# Reshaping an antibody against a HicB antitoxin

The starting design is an antibody Fv set against a type II toxin-antitoxin system HicB family antitoxin from Ignavibacteriota. All structures and binding effects here are computed predictions, not experimental results.

Target: MKKEYLIIVEKGKNNLSAYVPDLPGCIATAATEKELLKLMEEGIEIHISDMRQRGYRIPSPKTKGFKIETAA

Starting design: VH: QVQLQQSGAELVKPGASVKLSCKASGYTFTRFLMNWVRQRPEQGLEWIGWILPRNGQTQYNEKFKGKATLTTDTSSSTAYMQLSRLTSEDSAVYFCARGTIIEGLDYWGQGTLVTVSA VL: DIVMTQSPATLSVTPGDRVSLSCRASQSVRKFLHWYQQKSHESPRLLIKYAKKLESGIPSRFSGSGSGSDFTLSINSVEPEDVGVYYCQNSIPLSPTFGAGTKLELK

A model of the two together, with the target as the first chain:
Amino acid sequence: MKKEYLIIVEKGKNNLSAYVPDLPGCIATAATEKELLKLMEEGIEIHISDMRQRGYRIPSPKTKGFKIETAA
Amino acid sequence: QVQLQQSGAELVKPGASVKLSCKASGYTFTRFLMNWVRQRPEQGLEWIGWILPRNGQTQYNEKFKGKATLTTDTSSSTAYMQLSRLTSEDSAVYFCARGTIIEGLDYWGQGTLVTVSA
Amino acid sequence: DIVMTQSPATLSVTPGDRVSLSCRASQSVRKFLHWYQQKSHESPRLLIKYAKKLESGIPSRFSGSGSGSDFTLSINSVEPEDVGVYYCQNSIPLSPTFGAGTKLELK
Repeated sequence: MKKEYLIIVEKGKNNLSAYVPDLPGCIATAATEKELLKLMEEGIEIHISDMRQRGYRIPSPKTKGFKIETAA
Repeated sequence: QVQLQQSGAELVKPGASVKLSCKASGYTFTRFLMNWVRQRPEQGLEWIGWILPRNGQTQYNEKFKGKATLTTDTSSSTAYMQLSRLTSEDSAVYFCARGTIIEGLDYWGQGTLVTVSA
Repeated sequence: DIVMTQSPATLSVTPGDRVSLSCRASQSVRKFLHWYQQKSHESPRLLIKYAKKLESGIPSRFSGSGSGSDFTLSINSVEPEDVGVYYCQNSIPLSPTFGAGTKLELK
């Protein structure tokens, strides 16, 4: 069964960075969003594979993201 | 420009504790892991652990659990490593290194020499 | 933990030589393998990330290849300033580990 993890993308001065709230340590940077998301997908997969191999419980994706419009 | 400035050399007696610091500048401190790496004389690099300043979460090399304690002060963009119950085996240079763990360690501090001598 | 095995332990070279340094992981790390150079009395410096991507400011004579568990760092034409120790490291979040290093020295 496939799981969906939230990825947070932040714009830096010269690049983009991303992290996974439910998988601490899964962090990457890239020049483009496309490259960044590919790195994050691969990084999440290898991290989960490592946890399984060690017999660790895989953290559930428990973080949700919402966009709320405000008067700004 | 990213810089990691480490605290000065330490000369300590066996059984003591020491707290090393690594002040970060030139980037958003909370966005990256801070790693600590040991290098004993004429030996290779040993990963000690990382801390995520955003939430204080840590991961340790099993070898260093109970020896090293990692903390941060986000208001000063400073990472700390306390080393406890020092023995001569702990004499080494200790580096801090910024990284996104997926990307490796792209910026390194200059290292702090710790010498444990009776 | 993932064991990183580097070979040879020491490599004696003449300037101009083409050299290759090996790094093997005890299990697949896919492309999450990085190379560092440490010159005498200096901090390590990241050379190559993701097995193959050369870091900014690193001379083009350096290159990386491999994926999964077998990786190579190549220096097309060694220069005297390349003397130092080269480390590979996986970046798996639970236990990133370094190889023991390959010392590159001049004959």

Antibody residues carry H: or L: for the heavy or light chain, while target residues have no prefix. Numbering is sequential along each chain.

The heavy chain mainly covers the target's strands and the Pro24-Gly25 loop, with H:Arg31 and H:Arg54 pairing with Glu10 and CDR-H3 lying along Ile27 to Thr29. The light chain takes the helical surface, forming salt bridges to Glu35, Glu42 and Glu45 and nestling L:Leu94 among His47, Met51, Arg54 and Tyr56.

## 1. L:Y50V

L:Y50V leaves predicted affinity about the same. In CDR-L2, L:Tyr50 rests against Leu39, whereas valine finds no lasting partner. The ring appears dispensable, though shifting CDR-H3 contacts may compensate. The starting design remains the current lead.

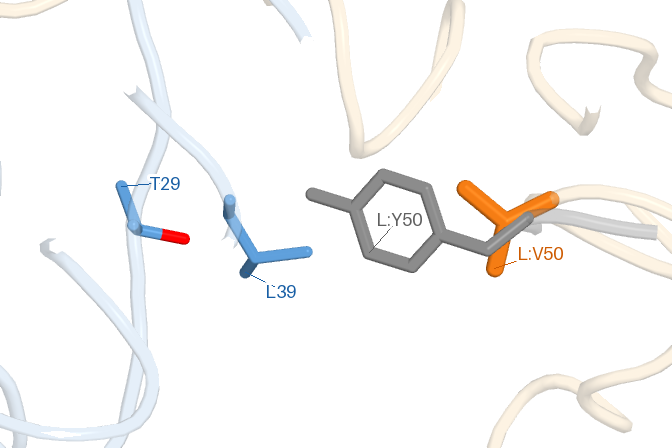
L:Y50V near Thr29 and Leu39, with the old side chain gray, the new one orange and target residues blue. Dashes in these pictures mark polar contacts in a single prediction; the discussion ignores those that don't recur across predictions.

## 2. L:V29W and L:Y50G

Together, L:V29W and L:Y50G are predicted to destabilize the complex. The CDR-L1 tryptophan leans on Ile46, which valine only grazes, while glycine gives up Leu39. Added bulk or a looser loop could be responsible, and neither change is kept.

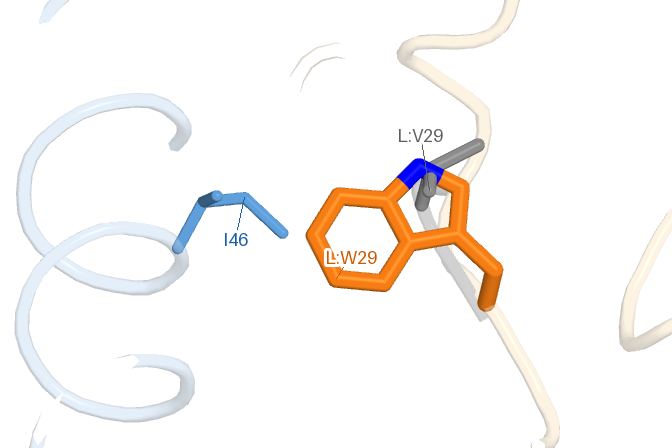
L:V29W beside Ile46.

## 3. H:Q57Y and L:Y50E

With H:Q57Y and L:Y50E, the modelled interface improves, making this mutant the current lead. In CDR-H2, tyrosine takes over glutamine's contact with Pro24, while L:Glu50 only brushes Leu39. Aromatic rings often sit well against proline, but the gain cannot be assigned to either change alone.

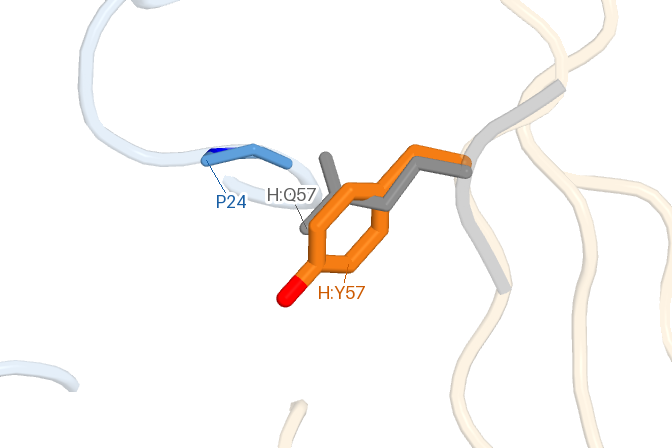
H:Q57Y beside Pro24.

## 4. H:T100E

H:T100E is expected to hurt and is dropped. This CDR-H3 residue trades contact with Ile27 for Ala28 and Thr29, hydrogen bonding to the latter, while H:Ile101 loses Cys26. The new bonds may not repay the cost of drawing a carboxylate out of water near H:Glu103.

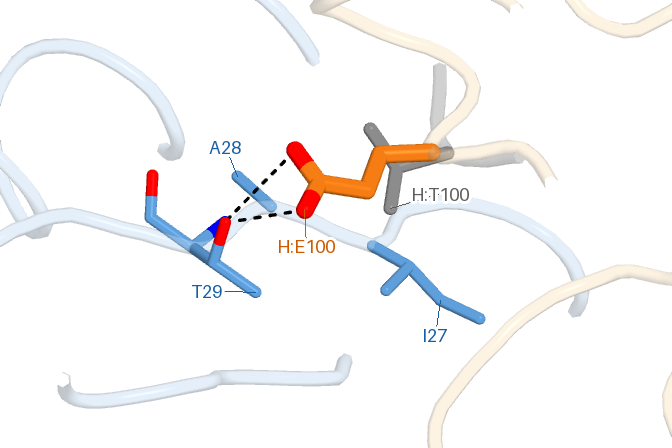
H:T100E with Ile27, Ala28 and Thr29.

## 5. H:L52D

H:L52D is predicted to boost binding greatly and joins the current lead. Leucine in this CDR-H2 position hardly reaches Ile27, whereas aspartate settles against Gly25 and hydrogen bonds to its backbone. The benefit could come from that bond or from removing a bulky, poorly used hydrophobic group.

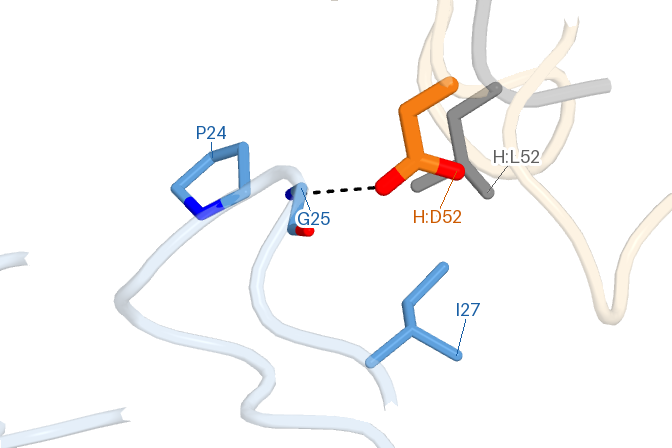
H:L52D with Pro24, Gly25 and Ile27.

## 6. L:R30G

Predicted affinity holds steady with L:R30G, so the current lead stands. Glycine surrenders the CDR-L1 salt bridge to Glu45 and most of the contact with Ile46. That bridge may be worth little, or a new backbone bond between H:Ile101 and Ile27 may offset it.

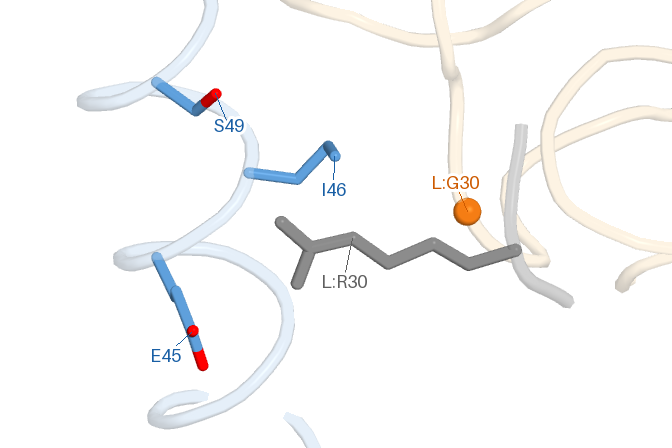
L:R30G near Glu45, Ile46 and Ser49.

## 7. H:R54Q and L:E50Y

Combining H:R54Q with the reversion L:E50Y is predicted to diminish binding, and both are discarded. Glutamine stays against Tyr19 but loses the salt bridge to Glu10, while the restored tyrosine regains Leu39. H:Glu103 also lets go of Thr29. The missing charge pair is a plausible cause, although the reversion could contribute.

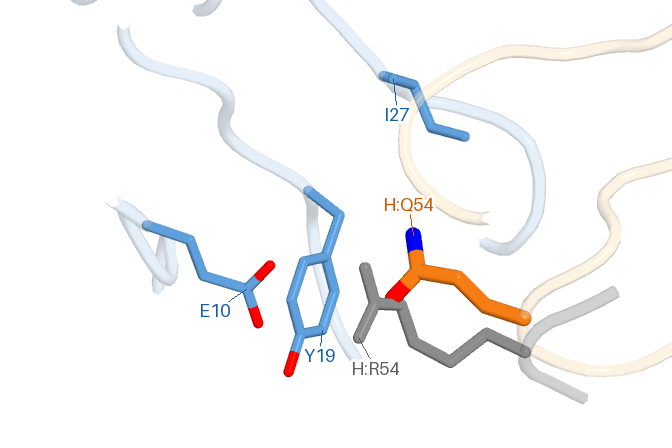
H:R54Q with Glu10, Tyr19 and Ile27.

## 8. L:Q27Y

L:Q27Y is expected to neither help nor hurt. The CDR-L1 glutamine hydrogen bonds to Gln53; tyrosine lies against that residue and bonds to Asp50 instead. This looks like an even trade and is not adopted. H:Asp52 also loses its bond to Gly25, with no net penalty.

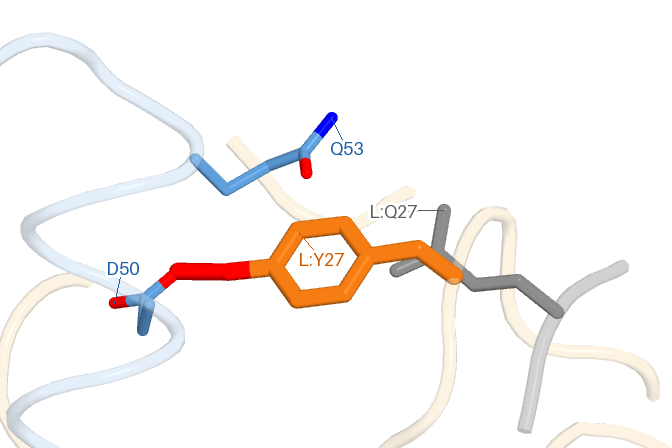
L:Q27Y beside Asp50 and Gln53.

## 9. H:D52A and L:L94F

The modelled interface fares about the same with H:D52A and L:L94F, and neither is retained. In CDR-L3, phenylalanine keeps leucine's partners and adds His47. Alanine cannot make aspartate's bond to Gly25. Unless phenylalanine masks a loss, the earlier gain from H:L52D probably owes more to removing leucine than to that bond.

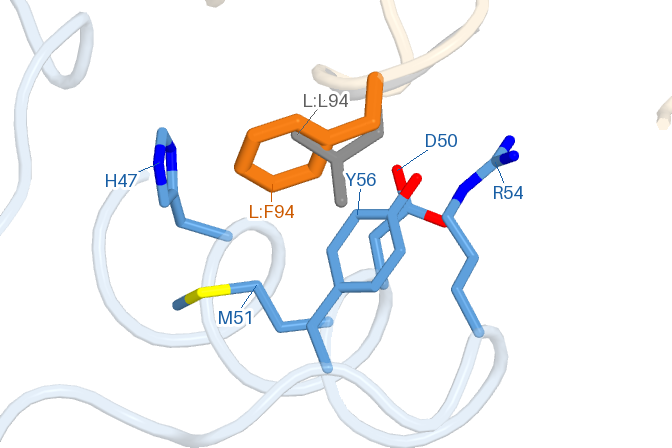
L:L94F among His47, Asp50, Met51, Arg54 and Tyr56.

## 10. H:R31E and H:E103Q

H:R31E plus H:E103Q makes little difference to predicted affinity, leaving the current lead in place. In CDR-H1, glutamate replaces a salt bridge to Glu10 with a like-charge encounter but gains a hydrogen bond to Ser17. H:Gln103 holds Thr29 only through its backbone. The contacts do not readily explain why these losses are tolerated.

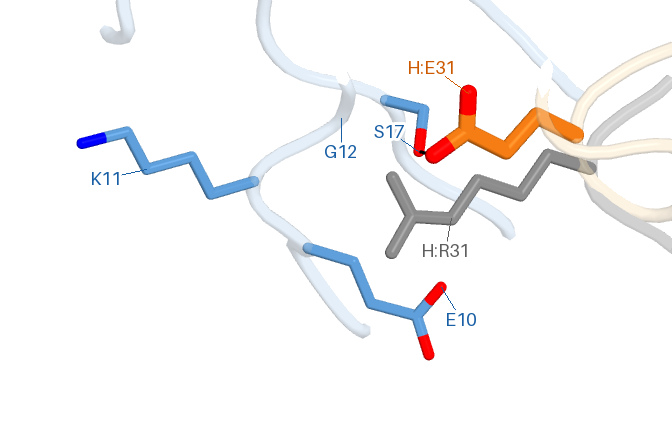
H:R31E near Glu10, Lys11, Gly12 and Ser17.

## 11. H:I102S

H:I102S is predicted to stabilize the complex and is carried forward. Isoleucine touches Leu39 and Gly43 on the helix. Serine keeps Leu39, meets Ala28 and hydrogen bonds to the Thr29 backbone. Its neighbor H:Ile101 gains a backbone bond to Ile27 and contact with Ala28, although H:Asp52 releases Gly25. A small polar residue seems to let CDR-H3 fit more closely along the strand.

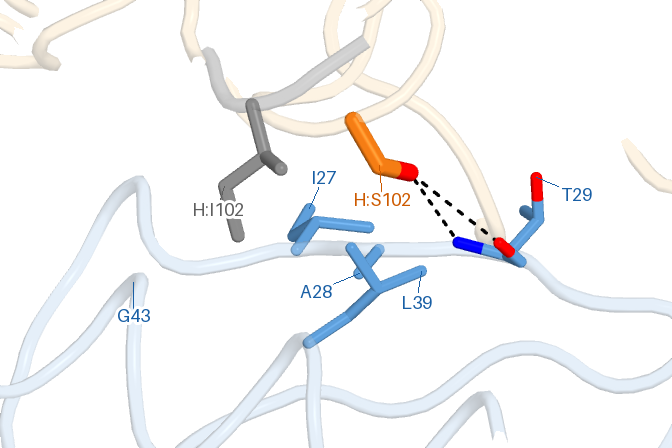
H:I102S with Ile27, Ala28, Thr29, Leu39 and Gly43.

## 12. H:Y57F and L:L94M

For H:Y57F with L:L94M, predicted binding is level with the current lead, which stays. Phenylalanine still covers Pro24, suggesting that the tyrosine hydroxyl is unnecessary. Methionine preserves leucine's contacts and adds Asp50, consistent with a patch that accepts various hydrophobic shapes.

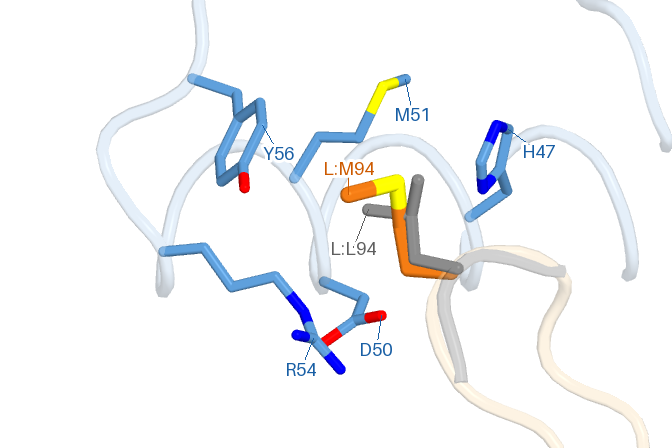
L:L94M among His47, Asp50, Met51, Arg54 and Tyr56.

## 13. H:S102L and L:R30Q

With H:S102L and L:R30Q, predicted affinity is far lower, and the mutant is rejected. Leucine returns to an isoleucine-like seat on Leu39 and Gly43, abandoning Ala28 and the Thr29 backbone bond. Glutamine keeps Ile46 but loses the Glu45 salt bridge. Since L:R30G is tolerated in an earlier lead, leucine is the likelier culprit, though this pair does not isolate it.

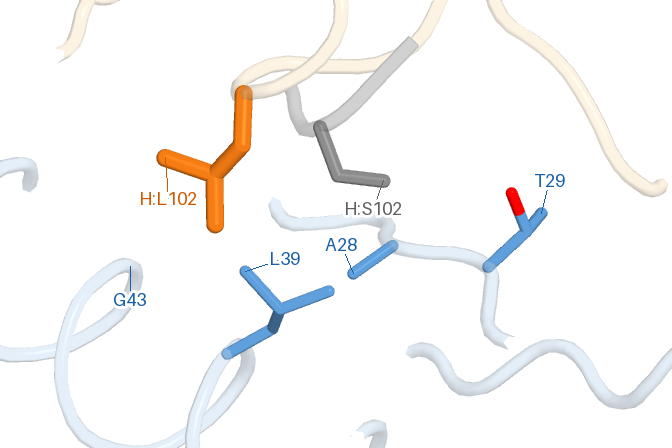
H:S102L with Ala28, Thr29, Leu39 and Gly43.

## 14. L:K53Y

L:K53Y has essentially no predicted effect on binding and is not kept. The CDR-L2 lysine pairs with Glu35, while tyrosine makes no persistent contact. Water may compete well for these charges, leaving the salt bridge little net value.

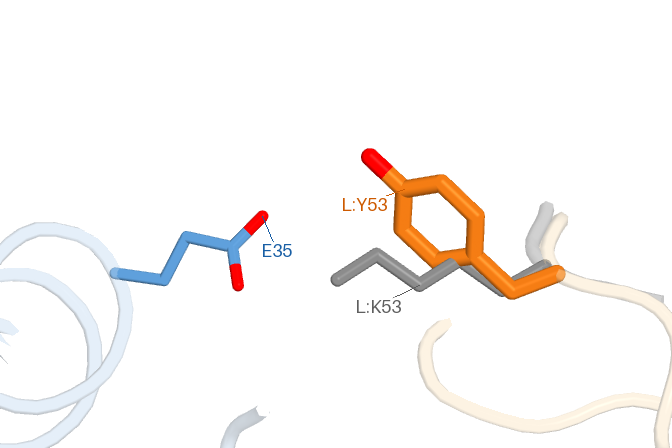
L:K53Y near Glu35.

## 15. H:Y57I

After H:Y57I, the complex is predicted to be about as stable as before, so tyrosine stays. Isoleucine also rests on Pro24, which suggests that nonpolar surface is enough here, with or without a ring.

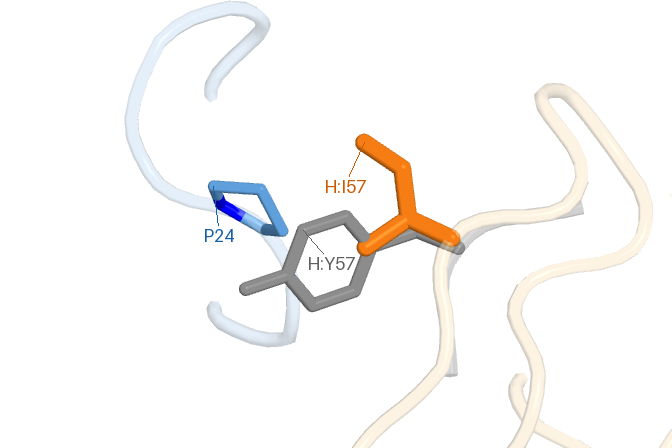
H:Y57I beside Pro24.

## 16. H:R31Y and H:F32V

When H:R31Y and H:F32V are combined, the modelled interface deteriorates, and the current lead is retained. Arginine's hydrogen bonds to Asn15 and Ser17 give way to a tyrosine spread over Glu10, Lys11, Gly12 and Ser17, with backbone-mediated bonds to Lys11 and Ser17. Valine nearly loses phenylalanine's contact with Thr29. That loss may outweigh the added surface, but either CDR-H1 change could be responsible.

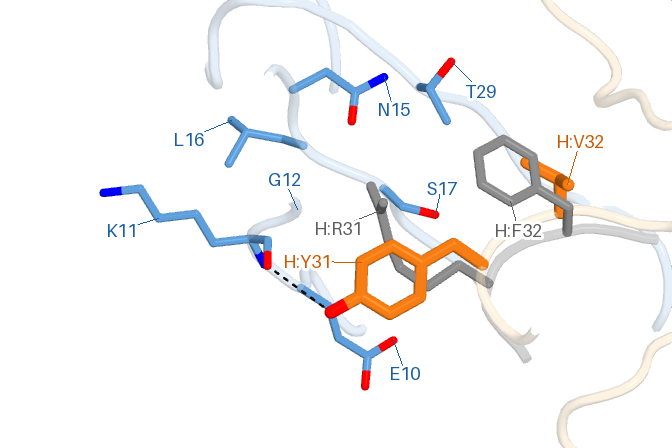
H:R31Y and H:F32V with Glu10, Lys11, Gly12, Asn15, Ser17 and Thr29.

## The final design

The best design is mutant 11, carrying H:L52D, H:Q57Y, H:I102S and L:Y50E. Its predicted affinity is far higher than that of the starting design, and its interface is modelled with confidence.

Final design: VH: QVQLQQSGAELVKPGASVKLSCKASGYTFTRFLMNWVRQRPEQGLEWIGWIDPRNGYTQYNEKFKGKATLTTDTSSSTAYMQLSRLTSEDSAVYFCARGTISEGLDYWGQGTLVTVSA VL: DIVMTQSPATLSVTPGDRVSLSCRASQSVRKFLHWYQQKSHESPRLLIKEAKKLESGIPSRFSGSGSGSDFTLSINSVEPEDVGVYYCQNSIPLSPTFGAGTKLELK

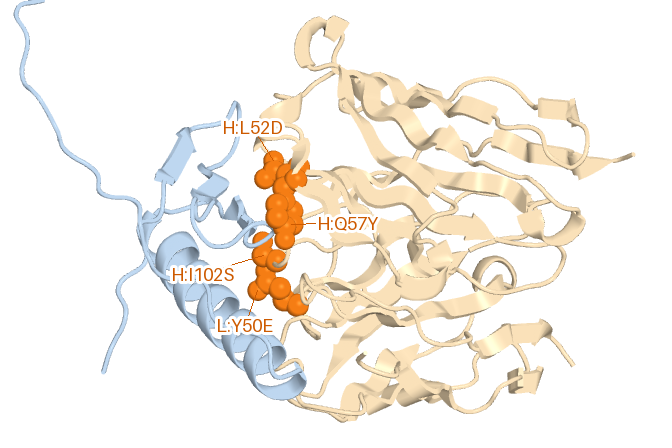
The final complex, with the target pale blue, the antibody pale orange and side chains that differ from the start as orange spheres.

## What this target wants

The predictions favor a CDR-H3 that follows the Ile27 to Thr29 strand closely, with a backbone bond from H:Ile101 and a small polar residue such as serine at H:102. Beside the Pro24-Gly25 loop, they favor a short side chain at H:52 and accept aromatic or aliphatic residues at H:57. H:Arg54 at Glu10 and H:Phe32 at Thr29 look worth preserving, though that evidence comes from paired changes.

On the helical side, L:Phe32 and L:Ile92 cover Ile46 but are untested, and L:94 accommodates leucine, methionine or phenylalanine. The salt bridges to Glu35 and Glu45 each appear optional.

The predictions argue against glutamate at H:100, leucine at H:52 and bulky hydrophobic residues at H:102, as well as the pairing of L:Trp29 with L:Gly50.